Side-chain changes in an antibody Fv modelled against ThiS

The target is the thiamine biosynthesis protein ThiS from Micrococcaceae: MQQIEFILNTEAATVPAGSTVRELLAAHLGKSIGTDGRASDGSRLGVAVAVDSAVVPRSGWNDFELKPGHRVELVTAAQGG

The starting Fv, numbered sequentially along each chain, is: VH: QVQLQQSGAELVKPGASVKLSCKASGYDIELYFMYWVKQRPGQGLEWIGEILAAFDFKNFNEKFKSKATLTVDKSSSTAYMQLSSLTSEDSAVYYCTRGNAFEYWGQGTLVTVSA VL: DIQMTQSPASLSVSVGETVTITCRASENVHKMVAWYQQKQGKSPQLLVYAASYLADGVPSRFSGSGSGTQYSLKINSLQSEDFGSYYCQHGVSKPRTFGGGTKLEIK

Structure prediction before any mutation:
């Protein structure tokens, strides 16, 4: 099983090749996340994702494949925003 | 195509504030991080901070946390950096830049702090 | 903060020579290294990203390499338009930090 190396927030991280943003988030948050980007338990995730400085919308998380050298940033929405 | 157009040179007195602008075209300013960089003569480049407007997210180099304020006006597609309590150490060229590897740079704004 | 120690600080060379500029990171930066060229009075321009990938429009005489803490930029067969300042930068953590720069001058 091939692993790819990328940056998650400020740290090096690895995932299996072919992993998507949805799969990364599920593992990182400890939640089951559906292909629509929603937690299976109905809770709100409270996080946005940017890859290489560009927002990846929730509707695209299941289709966005991580690549070696990506910078993934998990951004928490500010109060009131 | 992506372009970043910065405001003109500023000559300011110590203790004052200045607000620098960076007008973005060719993309949606809300959906990409905007970065700011300082360059003093002979001292190279320093990363000041970043803003992602869609989520009101900001992050700063600790050195600049109390010096710089970052905002974005979505309707004019313009990012702003305000520098406060200016001293001679703030005299520099300031750049806005976009892209994970800083692929796009504004032309820079010279700020001169002189008594 | 991760420091990027760039060398040499300046270099005087002739057109046609090959130049190597190095950057040492204070810790592993996982190939998240970019190189920039800056002509006097101009904005920096990206040359190399992710340690070894040329940015669009950059001549093939430029190349980047490295891993871990050691990175380099090589300019083969130097041209007159290549004189200026060069900076490395890491993008793995925040703050992003730059090397101190290398001024490349005509001999």
């Amino acid at each position: 099983m091939q692993q790819i190396e990328f940056i998650l927030n400020t740290e090096a991280a690895t995932v299996p090749a072919g992993s998507t943003v949805r799969e990364l988030l599920a593992a990182h948050l400890g939640k089951s996340i559906g292909t629509d980007g929603r937690a299976s338990d109905g809770s709100r995730l409270g996080v946005a994702v940017a890859v290489d400085s560009a927002v990846v919308p929730r509707s695209g998380w299941n289709d966005f494949e991580l690549k070696p050298g990506h910078r993934v940033e998990l951004v928490t929405a500010a109060q009131g925003g | 195509q992506v372009q970043l157009q910065q405001s003109g040179a500023e000559l300011v007195k110590p203790g004052a504030s200045v607000k620098l602008s960076c007008k973005a075209s060719g993309y949606d300013i809300e959906l990409y991080f905007m970065y700011w960089v300082k360059q003093r003569p002979g001292q190279g480049l320093e990363w000041i901070g970043e803003i992602l407007a869609a989520f009101d997210f900001k992050n700063f180099n600790e050195k600049f946390k109390s010096k710089a304020t970052l905002t974005v006006d979505k309707s004019s597609s313009t990012a702003y950096m305000q520098l406060s309590s200016l001293t001679s150490e703030d005299s520099a060229v300031y750049y806005c830049t976009r892209g994970n590897a800083f692929e796009y740079w504004g032309q820079g704004t010279l700020v001169t702090v002189s008594a | 903060d991760i420091q990027m120690t760039q060398s040499p600080a300046s270099l005087s060379v002739s057109v046609g020579e090959t130049v190597t500029i190095t950057c040492r990171a204070s810790e592993n930066v996982h190939k998240m290294v970019a190189w920039y060229q800056q002509k006097q009075g101009k904005s920096p321009q990206l040359l190399v990203y992710a340690a070894s990938y040329l940015a669009d429009g950059v001549p093939s005489r430029f190349s980047g390499s490295g891993s871990g803490t050691q990175y380099s930029l090589k300019i083969n067969s130097l041209q007159s338009e290549d004189f200026g300042s060069y900076y490395c930068q890491h993008g793995v953590s925040k703050p992003r930090t730059f090397g101190g720069g290398t001024k490349l001058e005509i001999k």

All structures and effects described here are computed predictions, not measurements.

The first candidate is heavy Met34Leu/Phe55Val, and predicted affinity increases. Position 34 makes no lasting target contact either way. In CDR-H2, Phe55 lies against target Ala48, Val55 and Val75, whereas the valine keeps only Val75. Meanwhile heavy Phe33 gains target Ala50, and heavy Tyr35 loses target Ser53. The loops may settle differently, but neither change can be credited alone. Both carry forward in the incumbent, the best design so far.

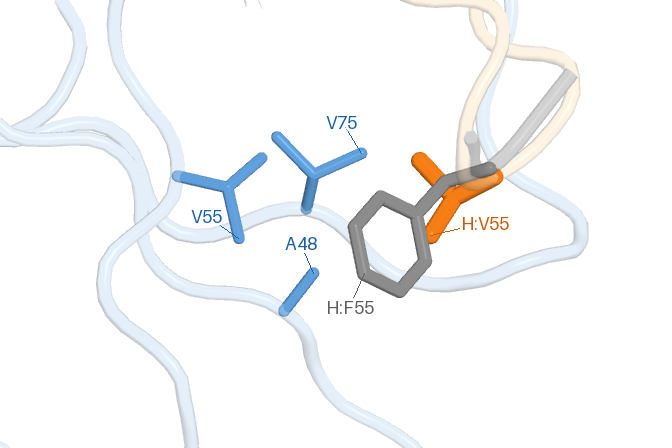
Heavy Phe55Val beside target Ala48, Val55 and Val75, with the old side chain gray, the new one orange and target residues blue. Here and below, any dashes link polar atoms that lie close in one sampled model; the discussion ignores those that don't recur across predictions.

With heavy Leu52Gln, the modelled interaction gets much weaker. This CDR-H2 leucine rests on target Val55, and with glutamine the complex cannot be placed reliably. A polar amide is probably a poor partner for that hydrophobic surface.

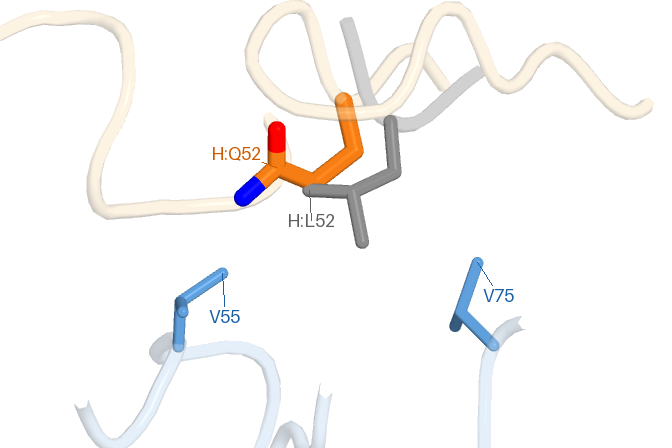
Heavy Leu52Gln with target Val55 and Val75.

Heavy Gly99Arg decreases predicted affinity sharply. The glycine, in CDR-H3, only grazes target Ser53, and the arginine version has no dependable binding mode. There may be no room for a long, charged side chain.

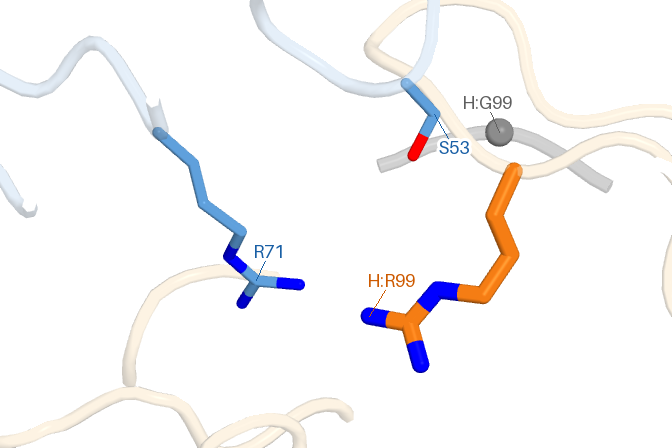
Heavy Gly99Arg with target Ser53 and Arg71.

Next is heavy Phe57Ile with light Ser93Val, and the modelled interaction becomes far weaker. In the incumbent, Phe57 of CDR-H2 leans on target Val75, and Ser93 of CDR-L3 on target Thr10. The candidate's placement is uncertain, so either the lost aromatic ring or the swap of a hydroxyl for a branched hydrophobe could be responsible.

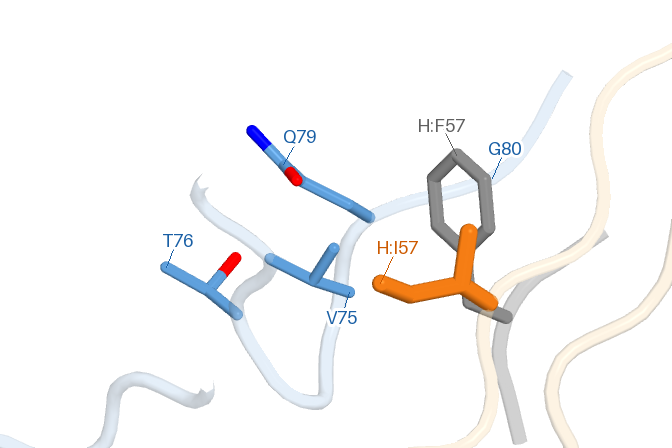
Heavy Phe57Ile, overlaid on the earlier pose, with target Val75, Thr76, Gln79 and Gly80.

Heavy Glu50Leu brings a large decrease in predicted affinity. Glu50, in CDR-H2, sits near target Glu73, so removing its charge might seem helpful, yet no convincing complex emerges with leucine. The contacts do not explain this. Perhaps the glutamate supports the antibody's own loops.

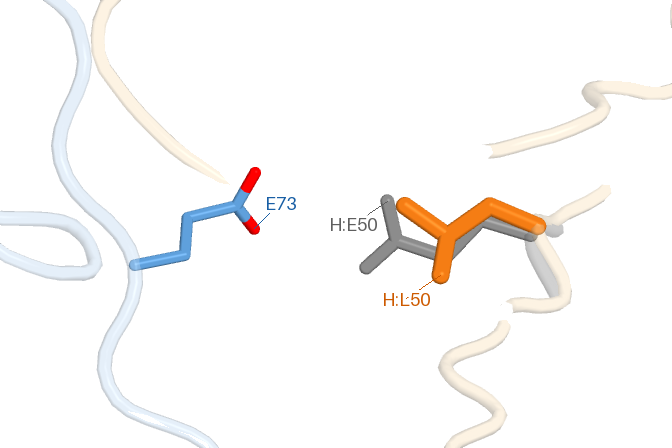
Heavy Glu50Leu, overlaid on the earlier pose, with target Glu73.

For heavy Phe33Arg, the modelled interaction is much weaker. Phe33 in CDR-H1 covers target Ala50, Ser53 and Glu73, and forms a backbone-to-backbone hydrogen bond with Ser53. Arginine could in principle pair with Glu73, but its version yields no trustworthy arrangement. The ring's broad, flat surface seems more useful here than a complementary charge.

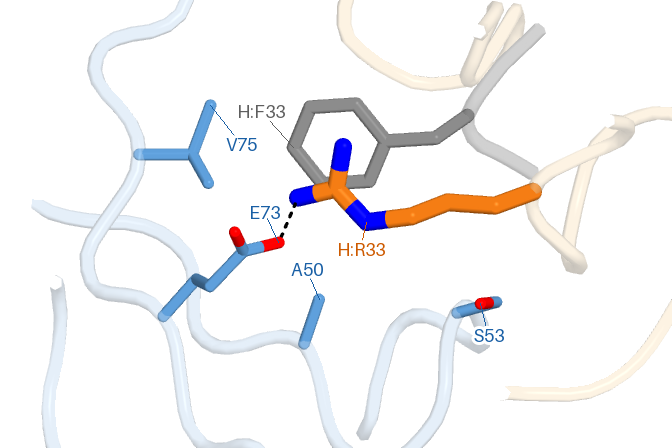
Heavy Phe33Arg with target Ala50, Ser53, Glu73 and Val75.

Light Val92Leu makes the modelled interaction stronger. Both residues touch target Ile7 from CDR-L3, but the leucine also makes a backbone hydrogen bond to target Arg71. Its longer reach may preserve the hydrophobic contact while letting the main chain sit more favorably. The change joins the incumbent.

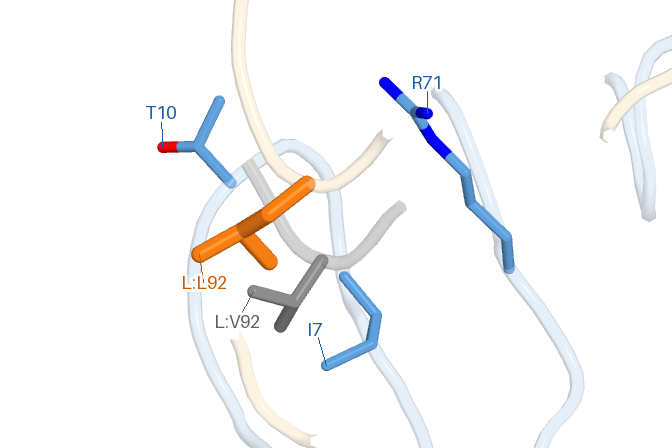
Light Val92Leu with target Ile7, Thr10 and Arg71.

Predicted affinity decreases with light Lys94Ser. This CDR-L3 lysine forms a salt bridge with target Glu73, despite lying near the positive target Arg71. Serine has no consistent target contact, and the backbone hydrogen bonds from heavy Asn100 to target Ser53 and from light Leu92 to target Arg71 disappear too. The salt bridge plausibly steadies the surrounding interface.

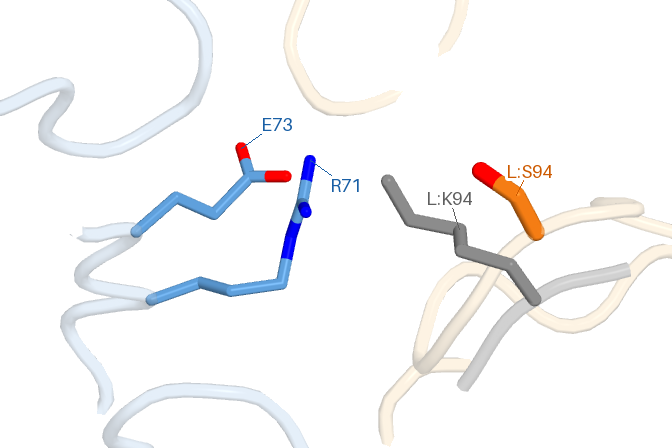
Light Lys94Ser with target Arg71 and Glu73.

Heavy Tyr32His/Asn100His gives a weaker modelled interaction. Position 32 in CDR-H1 still meets target Ala54, and position 100 in CDR-H3 retains both its contact with target Asp52 and its backbone hydrogen bond to target Ser53. These unchanged contacts offer no explanation, and the two histidines cannot be judged separately.

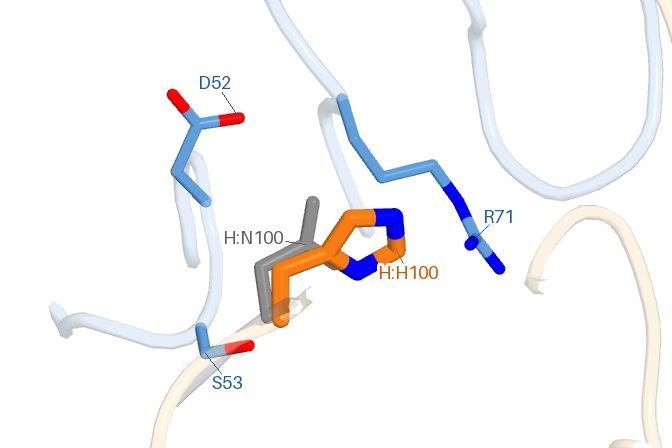
Heavy Asn100His with target Asp52, Ser53 and Arg71.

After light Arg96Glu, predicted affinity is essentially unchanged. In CDR-L3, a like-charge approach to target Arg71 becomes a salt bridge, but light Leu92 loses its backbone hydrogen bond to that same arginine. The gain and loss may cancel. The incumbent keeps Arg96.

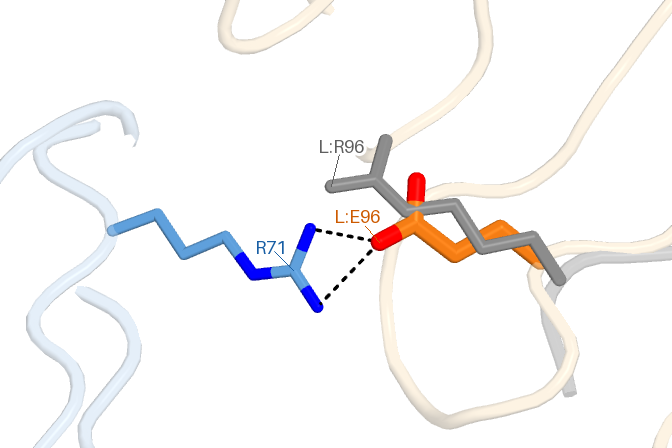
Light Arg96Glu with target Arg71.

Heavy Asn100Ile together with light Arg96Gln decreases predicted affinity. Isoleucine stays against target Asp52 but lacks the backbone hydrogen bond to target Ser53, while glutamine only brushes target Arg71. Since position 96 tolerates even a charge reversal, a hydrophobe beside Asp52 is the likelier cause, although no candidate isolates it.

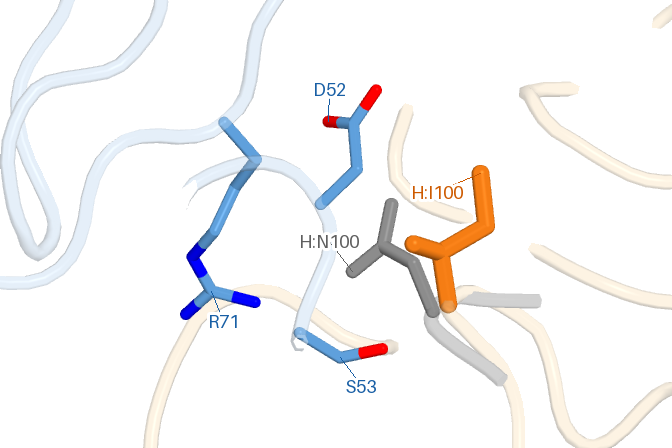
Heavy Asn100Ile with target Asp52, Ser53 and Arg71.

The modelled interaction gets far weaker with heavy Val55Ile. The incumbent's valine now contacts target Ala48 and Val75, and so does the isoleucine, leaving the drop unexplained. Bulk alone is an unconvincing reason, because the starting design accommodates phenylalanine here.

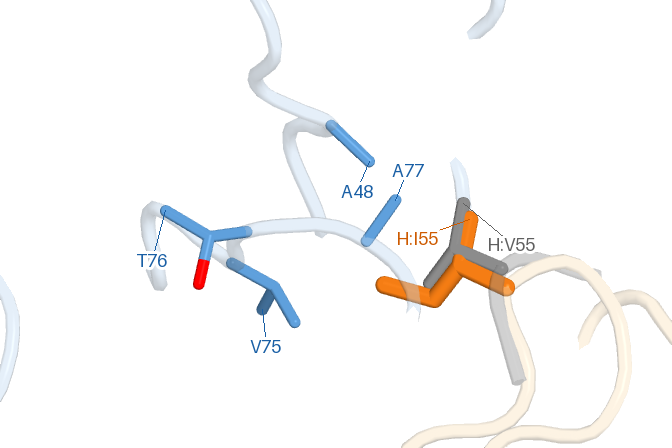
Heavy Val55Ile with target Ala48, Val75, Thr76 and Ala77.

Heavy Gly99Ile causes a steep decrease in predicted affinity. Where glycine lightly touches target Ser53, isoleucine leaves the docking unresolved. As this side chain is neutral, charge is unlikely to be the whole problem with the earlier arginine.

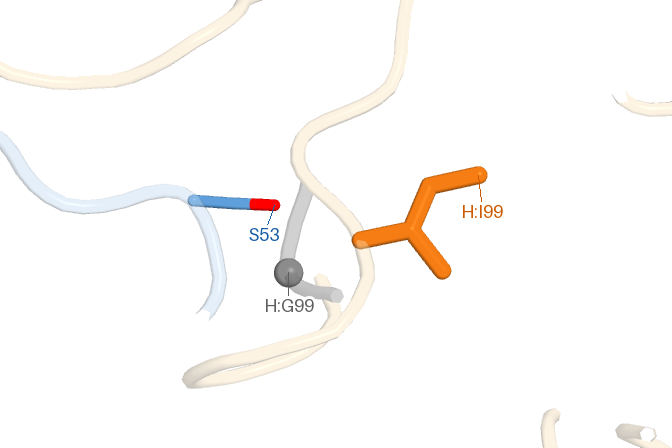
Heavy Gly99Ile with target Ser53.

With heavy Gly99Tyr, the modelled interaction is again much weaker, and glycine's glancing contact with target Ser53 gives way to an ill-defined complex. Charged, aliphatic and aromatic replacements all behave alike, suggesting either tight space or a loop conformation that needs glycine.

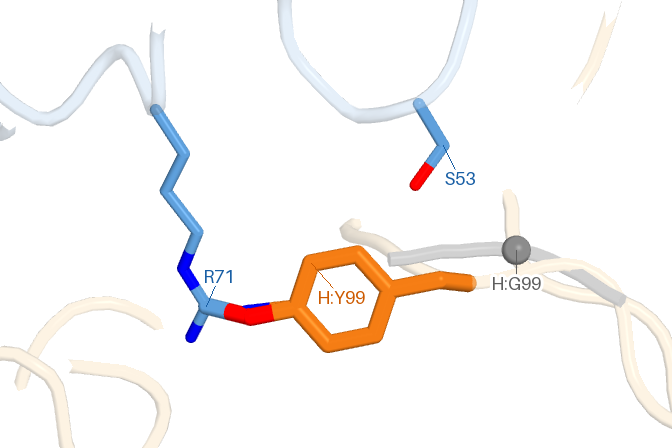
Heavy Gly99Tyr with target Ser53 and Arg71.

Heavy Ala54Leu increases predicted affinity. The CDR-H2 alanine scarcely reaches target Val55, whereas leucine nestles against it, probably burying more of the hydrophobic surface that heavy Leu52 also uses. This change is kept.

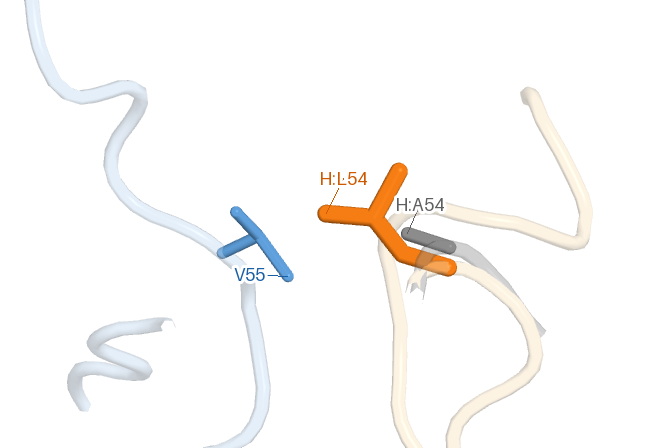
Heavy Ala54Leu with target Val55.

That candidate is the best overall, combining heavy Met34Leu/Ala54Leu/Phe55Val with light Val92Leu. Its predicted affinity is far higher than the starting design's, though the modelled interface carries only moderate confidence.

Its sequence is: VH: QVQLQQSGAELVKPGASVKLSCKASGYDIELYFLYWVKQRPGQGLEWIGEILALVDFKNFNEKFKSKATLTVDKSSSTAYMQLSSLTSEDSAVYYCTRGNAFEYWGQGTLVTVSA VL: DIQMTQSPASLSVSVGETVTITCRASENVHKMVAWYQQKQGKSPQLLVYAASYLADGVPSRFSGSGSGTQYSLKINSLQSEDFGSYYCQHGLSKPRTFGGGTKLEIK

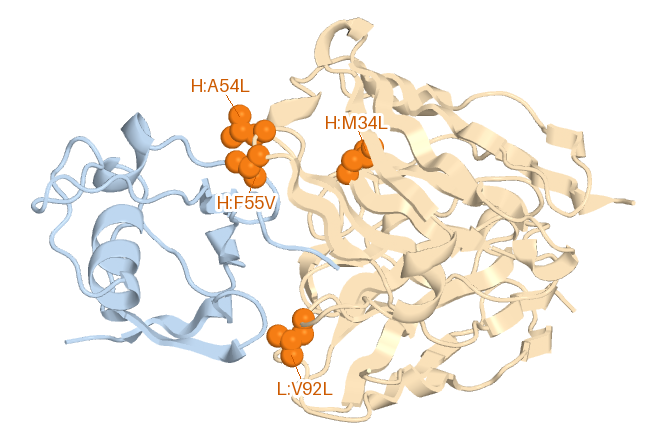
The final complex, with the target pale blue, the Fv pale orange and side chains that differ from the start as orange spheres.

For this target, the predictions favor hydrophobic cover over its Val55, Val75 and Ile7. That means leucines at heavy 52 and 54 for target Val55, and leucine at light 92 for Ile7. Heavy Phe33 should stay aromatic across target Ala50, Ser53, Glu73 and Val75. Heavy 55, ending up against target Ala48 and Ala77, does much better as valine than isoleucine. Heavy Phe57 on Val75 is also worth retaining, though it is only changed as part of a pair.

On the polar side, they favor light Lys94 opposite target Glu73, along with backbone hydrogen bonds to target Ser53 from heavy Phe33 and Asn100, and to target Arg71 from light Gly91 and Leu92. They argue against bulky residues at heavy Gly99, glutamine at heavy 52 and arginine at heavy 33. Nor do they reward simply fixing nearby like charges: reversing light Arg96 gains nothing, and replacing heavy Glu50 with leucine greatly decreases predicted affinity.